# Reading a Minibinder Interface, Mutation by Mutation

The target is a minor capsid protein from the Bacillus cereus group; the sequence shown may be one domain of it.

Target: MIEVIDYLMNHIKTKLSSTIVYAPIKVDTLEIGTVSSPKKSIALRLIPSPSGAQYLEGELINRSFQLLTKSPNQKEALASCEAITKELRKLTKGQQPQINNELKITIFEVYVEPAFVEITEAKEYIYTAMFRAEILEN

Starting binder, a 90-residue minibinder: NDDTEEDKKIAAALSKVVKKIGKKLLKLLQGPIPEESVKELKKEIKKVKKALKKTKGQKGKKVKELRQMLKNQLKLGKALVEMSEAALNQ

Predicted complex (target, then binder):
Amino acid sequence: MIEVIDYLMNHIKTKLSSTIVYAPIKVDTLEIGTVSSPKKSIALRLIPSPSGAQYLEGELINRSFQLLTKSPNQKEALASCEAITKELRKLTKGQQPQINNELKITIFEVYVEPAFVEITEAKEYIYTAMFRAEILEN
Amino acid sequence: NDDTEEDKKIAAALSKVVKKIGKKLLKLLQGPIPEESVKELKKEIKKVKKALKKTKGQKGKKVKELRQMLKNQLKLGKALVEMSEAALNQ
């Protein structure tokens, strides 16, 4: 499923400005900041998921994803989370993305709208959004 | 509507609740999803619900702000519990 994460990260970077995608998108975890050196960070994480369904012609795989945005600027973290979520909400509304010869994203939907998580000790604001995806593997 | 001394005391208590649930939320968002961590988040959710009930109708500016943060964390916490329990039942 790293192929799906790589697709999502590339889609986000391609469709949105550097003002919105203000840091490289990391896999799984945010970069750690300190009181003297707060960090801006964005992460996309695959959540452990239930088993999918199997069919004669392929396998339908359910996966969940977490977006995390962190910045010492609260509006920046929130705006990034909101804009990325808005872009990903559109991912399967037109043509379903074909990741490679074997994988297609058939459904991608917002499960949790952008929400406040925490303010770190480094005074960095963290927001999250969560998504559910169905992926056809042939 | 400037904050009173009572408002400042209530705000301090709510700030602690925000920090406690925030740590449990972040732990599940960036770490493994063990059953114990889900149980811990459920406990913090109950504390948030109680804090929101006790502070209903408070008019202090800081109290209102913290209550809104807790409402958002509550929505996230409920969703995270639901998703985590579905994953654990696989």
């Amino acid at each position: 499923m790293i192929e799906v994460i790589d697709y999502l990260m590339n889609h986000i970077k391609t469709k949105l400005s550097s003002t919105i995608v203000y840091a490289p998108i990391k896999v799984d975890t945010l970069e750690i900041g300190t009181v003297s050196s707060p960090k801006k960070s964005i992460a996309l994480r695959l959540i452990p998921s239930p088993s999918g369904a199997q069919y004669l012609e392929g396998e339908l795989i359910n996966r969940s994803f977490q977006l995390l945005t962190k910045s010492p600027n609260q509006k920046e973290a929130l705006a990034s989370c909101e804009a990325i979520t808005k872009e990903l909400r559109k991912l399967t509304k037109g043509q379903q993305p074909q990741i490679n010869n074997e994988l297609k994203i058939t459904i991608f939907e917002v499960y949790v709208e952008p929400a406040f998580v925490e303010i770190t000790e480094a005074k960095e604001y963290i927001y999250t959004a969560m998504f559910r995806a169905e992926i056809l593997e042939n | 509507n400037d904050d009173t001394e009572e408002d400042k005391k209530i705000a301090a208590a709510l700030s602690k609740v925000v920090k406690k649930i925030g740590k449990k939320l972040l732990k599940l968002l960036q770490g493994p999803i063990p059953e114990e961590s889900v149980k811990e988040l459920k406990k913090e959710i109950k504390k948030v619900k109680k804090a929101l009930k006790k502070t209903k109708g408070q008019k202090g500016k800081k109290v209102k702000e913290l209550r809104q943060m807790l409402k958002n964390q509550l929505k996230l916490g409920k969703a995270l519990v639901e998703m985590s329990e579905a994953a654990l039942n696989q």

Everything here is computed, not measured: the structures are modelled, and each change in binding reflects how a structure prediction model rates that variant's interface.

## Helix 3 and the loop after helix 1

Step 1 makes three mutations in the starting design: Gly31 to Ser, Gln73 to Ile and Met83 to Phe. Together they are expected to hurt binding, so the starting design stays the running best. In it, binder Met83, on helix 3, packs on target Ile47, Ser64, Tyr111 and Met130. Gln73 packs on Phe116, and its side chain hydrogen-bonds to the backbone of Val117. Gly31, in the loop after helix 1, makes a backbone hydrogen bond to Arg45. The variant has no reliably modelled pose, so its contacts cannot be read. Ile73 cannot make the hydrogen bond that Gln73 makes, which may contribute, but the three effects are not separated.

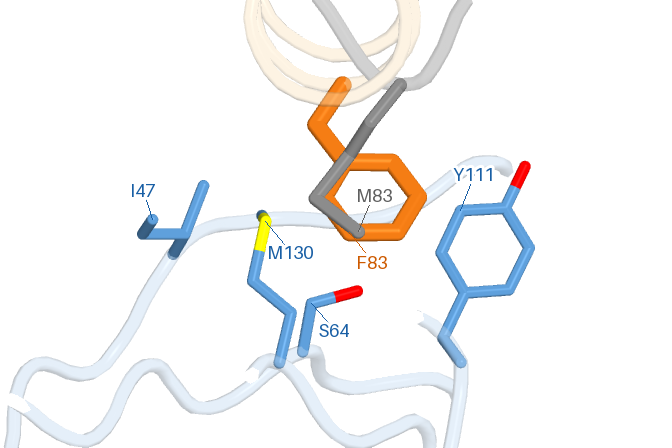
Met83 to Phe, with the old side chain gray, the new one orange and target residues Ile47, Ser64, Tyr111 and Met130 blue. In every panel, a dashed line is a polar contact in that particular model; the text goes by what most predictions agree on, which may be fewer bonds.

Step 2 makes one mutation, Met83 to Gly. It is expected to hurt, and the running best is unchanged. Glycine has no side chain, so all of methionine's packing on Ile47, Ser64, Tyr111 and Met130 has to go. The model no longer places the binder with confidence, which suggests that helix 3 needs some bulk here.

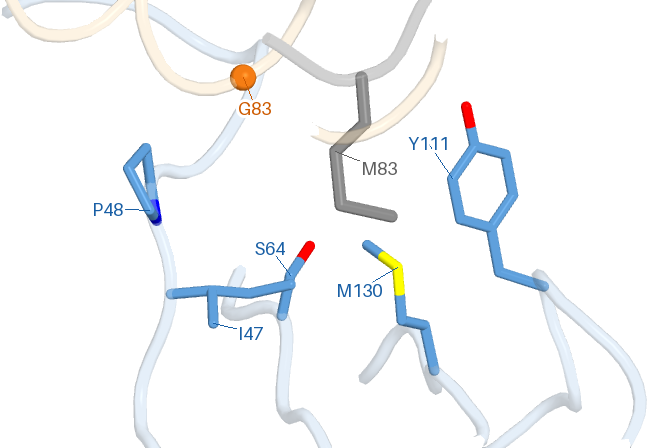
Met83 to Gly, with target residues Ile47, Pro48, Ser64, Tyr111 and Met130.

Step 3 combines Glu82 to Leu, Met83 to Val and Gln90 to Ser. The set is expected to make almost no difference, and the running best is kept. Val83 still packs on Ile47, Tyr111 and Met130, losing only Ser64. Leu82 gives up glutamate's hydrogen bond to Tyr111, and Ser90, at the end of the chain, trades packing on Pro50 for a faint touch on Ser49. A likely reading is that a smaller hydrophobic side chain at 83 preserves most of the packing, though three changes could also offset one another.

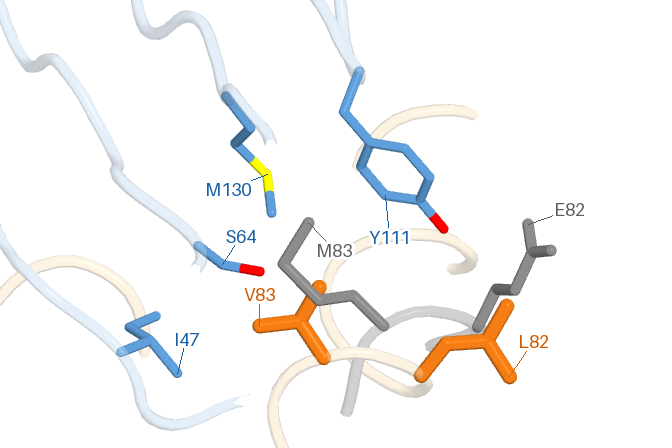
Met83 to Val and Glu82 to Leu, with target residues Ile47, Ser64, Tyr111 and Met130.

Step 4 pairs Ile33 to Val with Gln73 to Ile. The pair is expected to hurt, and the starting design remains the running best. Ile33, in the loop after helix 1, packs on Pro48; Gln73 both packs on Phe116 and bonds to the backbone of Val117. With the variant's pose uncertain, neither new contact can be checked. Valine is a mild change from isoleucine, whereas Ile73 removes a polar group, so the loss of that hydrogen bond is a plausible cause, not an isolated one.

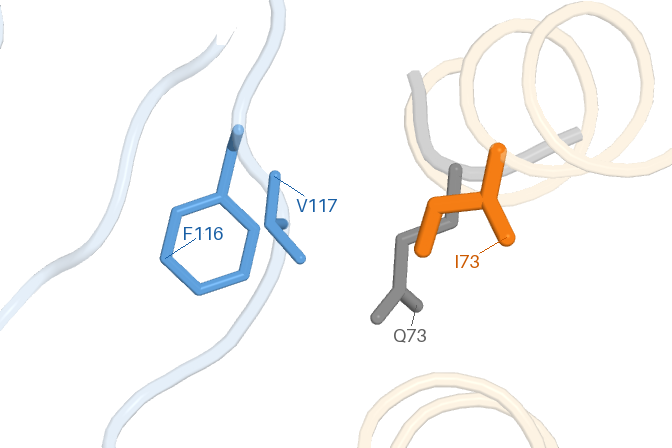
Gln73 to Ile, with target residues Phe116 and Val117.

## Positions 29, 76 and 87

Step 5 makes two mutations, Leu29 to Phe on helix 1 and Ala87 to Ile on helix 3. The pair is expected to help, and it becomes the running best. Leu29 packs on Gln66, Leu68, Val117 and Thr128; Phe29 packs instead on Ile47, Pro48 and Met130, keeping its backbone hydrogen bond to Arg45. Ala87 hardly meets Pro48, while Ile87 packs on Pro48, Ser49 and Pro50. Larger hydrophobic side chains probably cover more of this surface. The gain comes despite the loss of hydrogen bonds from Lys23 to Glu118 and from Glu82 to Tyr111, and the pair does not show which mutation matters more.

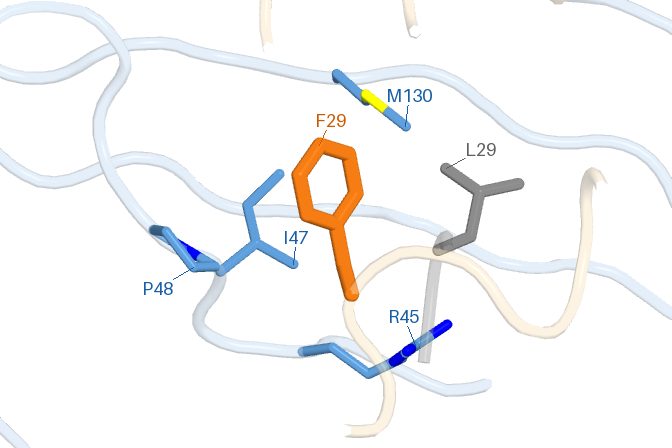
Leu29 to Phe, with the old binder laid onto the new pose and target residues Arg45, Ile47, Pro48 and Met130.

Step 6 changes Leu76 to Phe and Ile87 to Leu, both on helix 3. Together they are expected to hurt, and the running best stands. Leu76 packs on Ala115 and Thr128, and Ile87 on Pro48, Ser49 and Pro50. No dependable pose emerges for the variant. Phenylalanine may be too bulky beside Ala115 and Thr128, but the Leu87 change is mixed in.

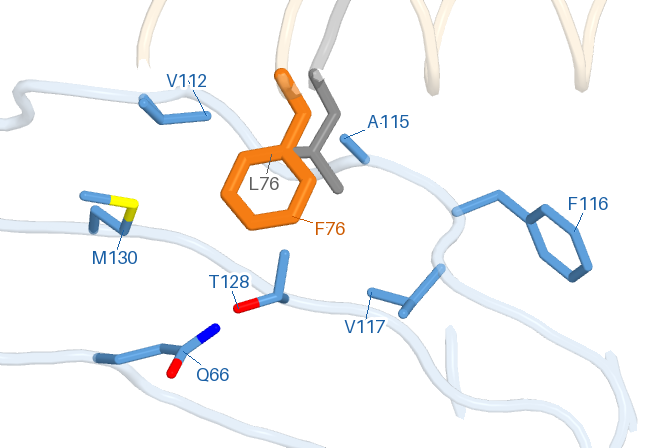
Leu76 to Phe, with target residues Gln66, Val112, Ala115, Phe116, Val117, Thr128 and Met130.

Step 7 combines Leu25 to Met, Leu26 to Asn and Ile87 to Val. This set is expected to hurt, so nothing is carried forward. Leu26, on helix 1, packs on Val117; Asn26 replaces that with a hydrogen bond to Glu118. Met25 touches Phe116 and Val117 only lightly, and Val87 keeps Pro48 but loses Ser49 and Pro50. Phe29 also moves, from Ile47, Pro48 and Met130 to Gln66 and Leu68. Putting a polar side chain against Val117 is one likely cost among several.

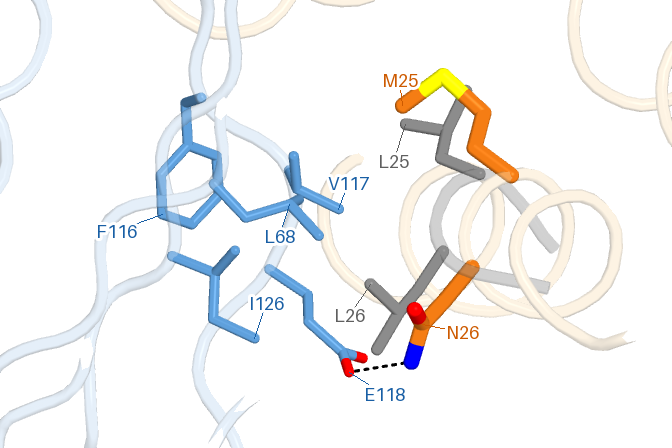
Leu26 to Asn and Leu25 to Met, with target residues Leu68, Phe116, Val117, Glu118 and Ile126.

Step 8 brings in Phe29 to Tyr, Leu76 to Asn and Ala79 to Ser. The three are expected to hurt, and the running best holds. Asn76 bonds to the backbone of Glu113 and packs on Val112, and Ser79 bonds to the backbone of Tyr111. Yet the whole pose shifts: Lys19 loses its salt bridge with Glu121, Val18 leaves Phe116 and Met69 leaves Ile119. Evidently new hydrogen bonds do not guarantee a better prediction when other contacts are lost.

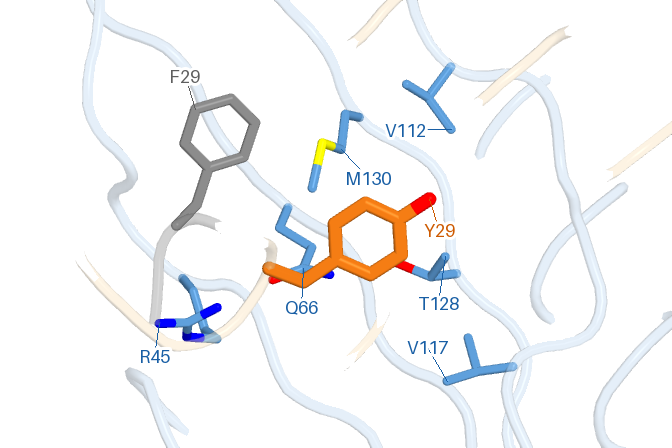
Phe29 to Tyr, with the old binder laid onto the new pose and target residues Arg45, Gln66, Val112, Val117, Thr128 and Met130.

## The surface around Phe116 and Glu121

Step 9 makes three mutations: Gly22 to Ser, Met69 to Val and Ala86 to Trp. They are expected to hurt badly, and the running best is retained. Gly22, on helix 1, lies lightly against Val117 and Glu118; Met69, on helix 3, packs on Phe116 and Ile119; Ala86 has no steady contact with the target. The predicted pose is unreliable. Valine is shorter than methionine and may reach Phe116 and Ile119 less well, but the much larger tryptophan confuses the picture.

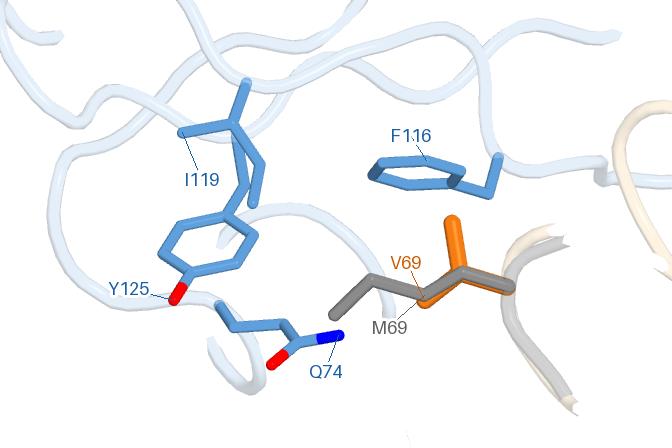
Met69 to Val, with the variant laid onto the earlier design's pose and target residues Gln74, Phe116, Ile119 and Tyr125.

Step 10 joins Lys19 to Met with Leu76 to Gln. The pair is expected to hurt severely, leaving the running best in place. Lys19, on helix 1, forms a salt bridge with Glu121, which uncharged methionine cannot do. Gln76 puts a polar side chain where leucine packs on Ala115 and Thr128. Either loss could contribute, and the uncertain pose cannot say which dominates.

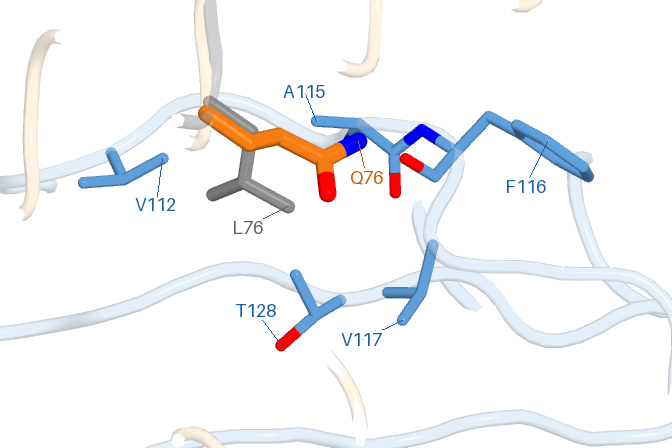
Leu76 to Gln, with the variant laid onto the earlier design's pose and target residues Val112, Ala115, Phe116, Val117 and Thr128.

Step 11 introduces Lys19 to Glu, Gln73 to Ala and Ala79 to Met. This trio is expected to hurt heavily and is set aside. Glu19 would place a negative charge near negative Glu121, so repulsion is a reasonable suspicion. Ala73 also lacks the group that bonds to the backbone of Val117, and Met79 enlarges a residue that only grazes Val112. No mutation can be singled out.

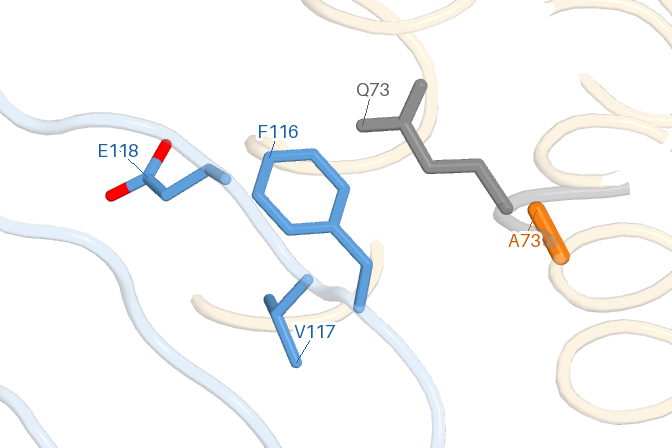
Gln73 to Ala, with target residues Phe116, Val117 and Glu118.

Step 12 tries Phe29 to His with Leu76 to Met. The two are expected to hurt badly, and the running best does not change. Phe29 packs on Ile47, Pro48 and Met130; histidine is also aromatic but more polar, which may suit these hydrophobic neighbours poorly. Met76 remains hydrophobic, so its share of the loss is unclear, and no trustworthy pose helps to settle it.

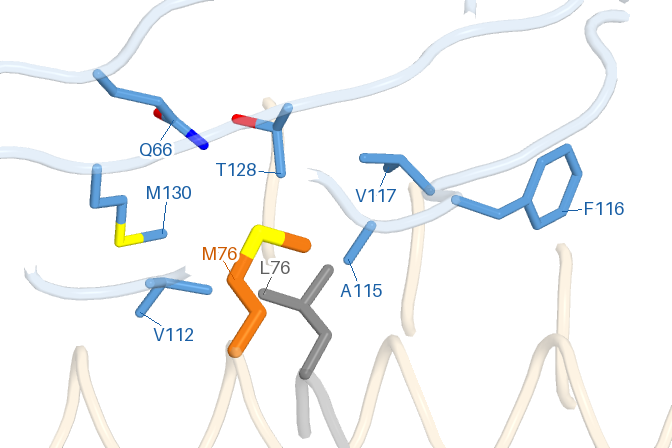
Leu76 to Met, with target residues Gln66, Val112, Ala115, Phe116, Val117, Thr128 and Met130.

Step 13 tests Phe29 to Tyr alone. It is expected to hurt, and Phe29 stays in the running best. Tyr29 still packs on Ile47 and Pro48 but loses Met130 and the backbone hydrogen bond to Arg45. Elsewhere, the Lys19 to Glu121 salt bridge and the packing of Met69 on Ile119 disappear. The added hydroxyl probably makes tyrosine a poorer match for this hydrophobic patch.

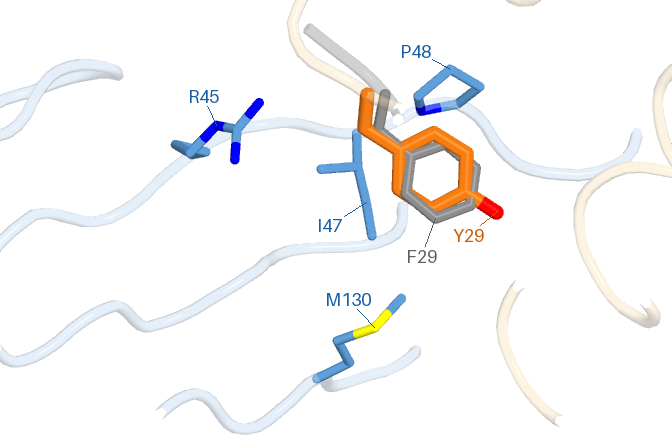
Phe29 to Tyr, with target residues Arg45, Ile47, Pro48 and Met130.

## Helix 1 along the target strands

Step 14 makes a single mutation, Leu26 to Met. It is expected to help and becomes the running best. Leu26 packs only on Val117, whereas Met26 packs on Leu68, Val117, Glu118 and Ile126. Methionine's longer, flexible hydrophobic side chain likely accounts for the wider contact.

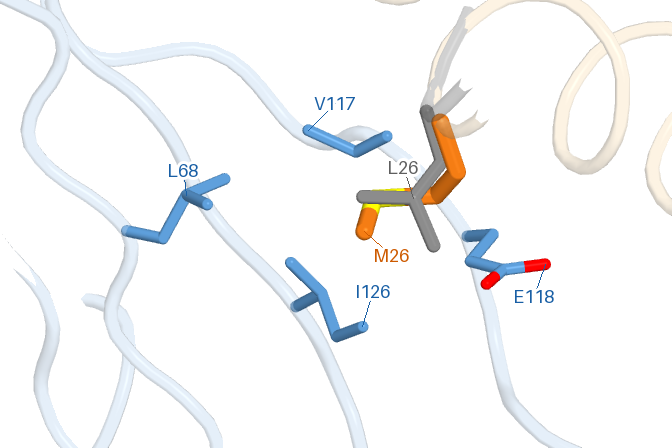
Leu26 to Met, with target residues Leu68, Val117, Glu118 and Ile126.

Step 15 combines Ser15 to Leu, Phe29 to Leu and Asn72 to Gln. The set is expected to help and is carried forward as the running best. Leu29 returns to Gln66, Leu68, Val117 and Thr128 and keeps its backbone bond to Arg45. On helix 3, Asn72 barely meets Phe116, while Gln72 packs on it and bonds to its backbone; glutamine's extra length may help. Gln30 regains its bond to the backbone of target Leu30, though Gln90 loses one to Ser51. Residue 15 has no steady target contact before or after, so its part is unexplained.

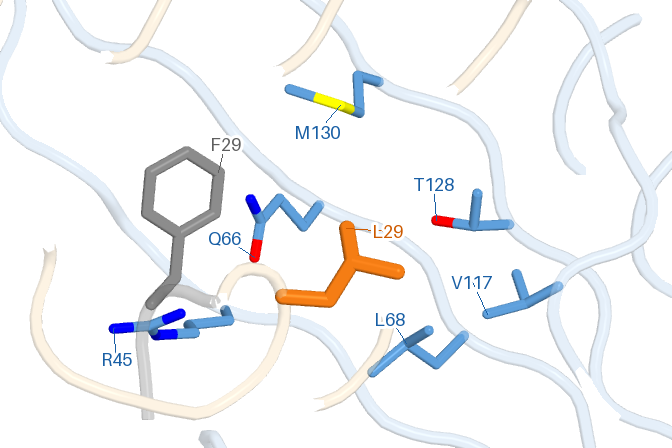
Phe29 to Leu, with the old binder laid onto the new pose and target residues Arg45, Gln66, Leu68, Val117, Thr128 and Met130.

Step 16 changes Leu25 to Val. This is expected to hurt, and Leu25 is kept. Both side chains pack on Val117, so the direct contact explains little. Nearby, Leu28 loses its backbone hydrogen bond to Arg45, and Gln30 loses its side-chain bond to target Leu30 and its packing on Leu68. The smaller valine may support this stretch of helix less well.

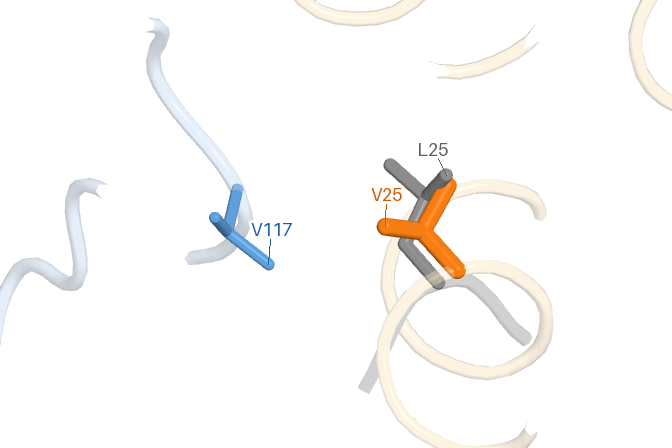
Leu25 to Val, with target residue Val117.

Step 17 changes Gly22 to His. It is expected to hurt badly, so the running best keeps glycine. Gly22 lies close to Val117 and Glu118 with no side chain of its own. Histidine adds considerable bulk, and crowding is a plausible reason that the model loses a confident pose.

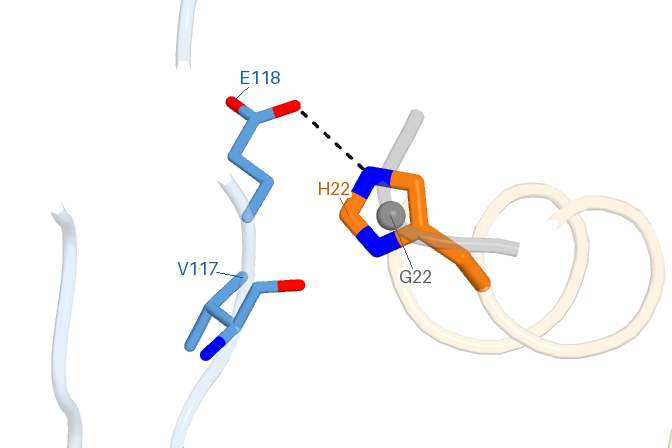
Gly22 to His, with target residues Val117 and Glu118.

Step 18 makes three mutations: Leu28 to Asn, Gln30 to Leu and Gln90 to Phe. They are expected to hurt, and the running best is unchanged. Asn28 loses the backbone hydrogen bond to Arg45, and Phe90 loses the packing on Pro50. Leu30 of the binder gains a backbone bond to Arg45 but cannot replace glutamine's side-chain bond to target Leu30. Gly31 also loses its bond to Arg45. The polar loss at 30 probably matters, but the mutations are not separated.

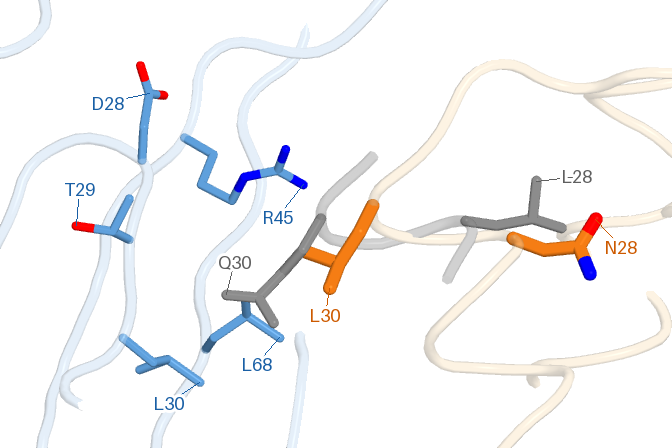
Gln30 to Leu and Leu28 to Asn, with target residues Asp28, Thr29, Leu30, Arg45 and Leu68.

## The whole interface

The overall best is the design from step 15, predicted to be far better than the start. It differs by Ser15 to Leu, Leu26 to Met, Asn72 to Gln and Ala87 to Ile; position 29 is leucine again.

Final binder: NDDTEEDKKIAAALLKVVKKIGKKLMKLLQGPIPEESVKELKKEIKKVKKALKKTKGQKGKKVKELRQMLKQQLKLGKALVEMSEAILNQ

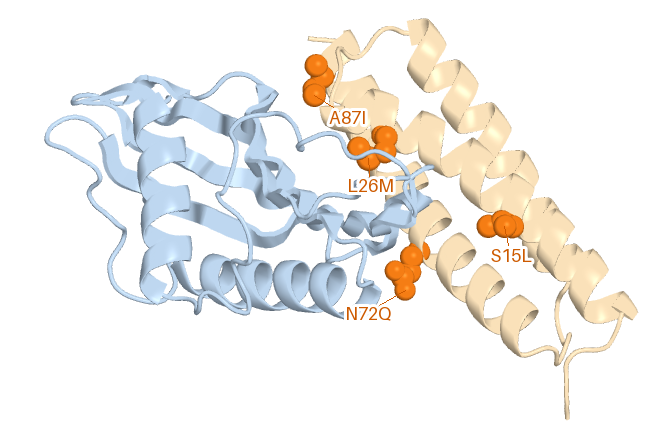
The whole final complex, with the target pale blue, the binder pale orange and the side chains that differ from the start as orange spheres.

The predictions favor a hydrophobic core with polar contacts around it. On helix 1, Leu25, Met26 and Leu29 cover Val117 and its neighbours. Methionine at 26 has the clearest support, because it was tested alone. Position 29 accepts leucine or phenylalanine in successful sets, while tyrosine is disfavored even by itself. Position 22 is best left as glycine: histidine alone is predicted to be very costly.

On helix 3, Met69, Leu76, Leu80 and Met83 supply hydrophobic packing. Position 83 should not be emptied to glycine, though valine is tolerated in a set. Every replacement tried for Leu76 belongs to a losing set, so keeping leucine is prudent but not proven. Ile87 arrives in a helpful pair, yet it is not among the main contacts of the final model, so its value remains uncertain.

Among the polar positions, Gln30, Gln72 and Gln73 have side chains that bond to the target's backbone, and the backbone around Leu28 to Gly31 meets Arg45. Replacing Gln73 with a nonpolar residue fails in every set tried. Near Glu121, a positive charge at 19 looks safer than a neutral or negative one, although that salt bridge is not among the final model's main contacts. What to avoid, then, is bulk at glycine 22, polar groups in the hydrophobic core, and the loss of glutamines that reach the target's backbone.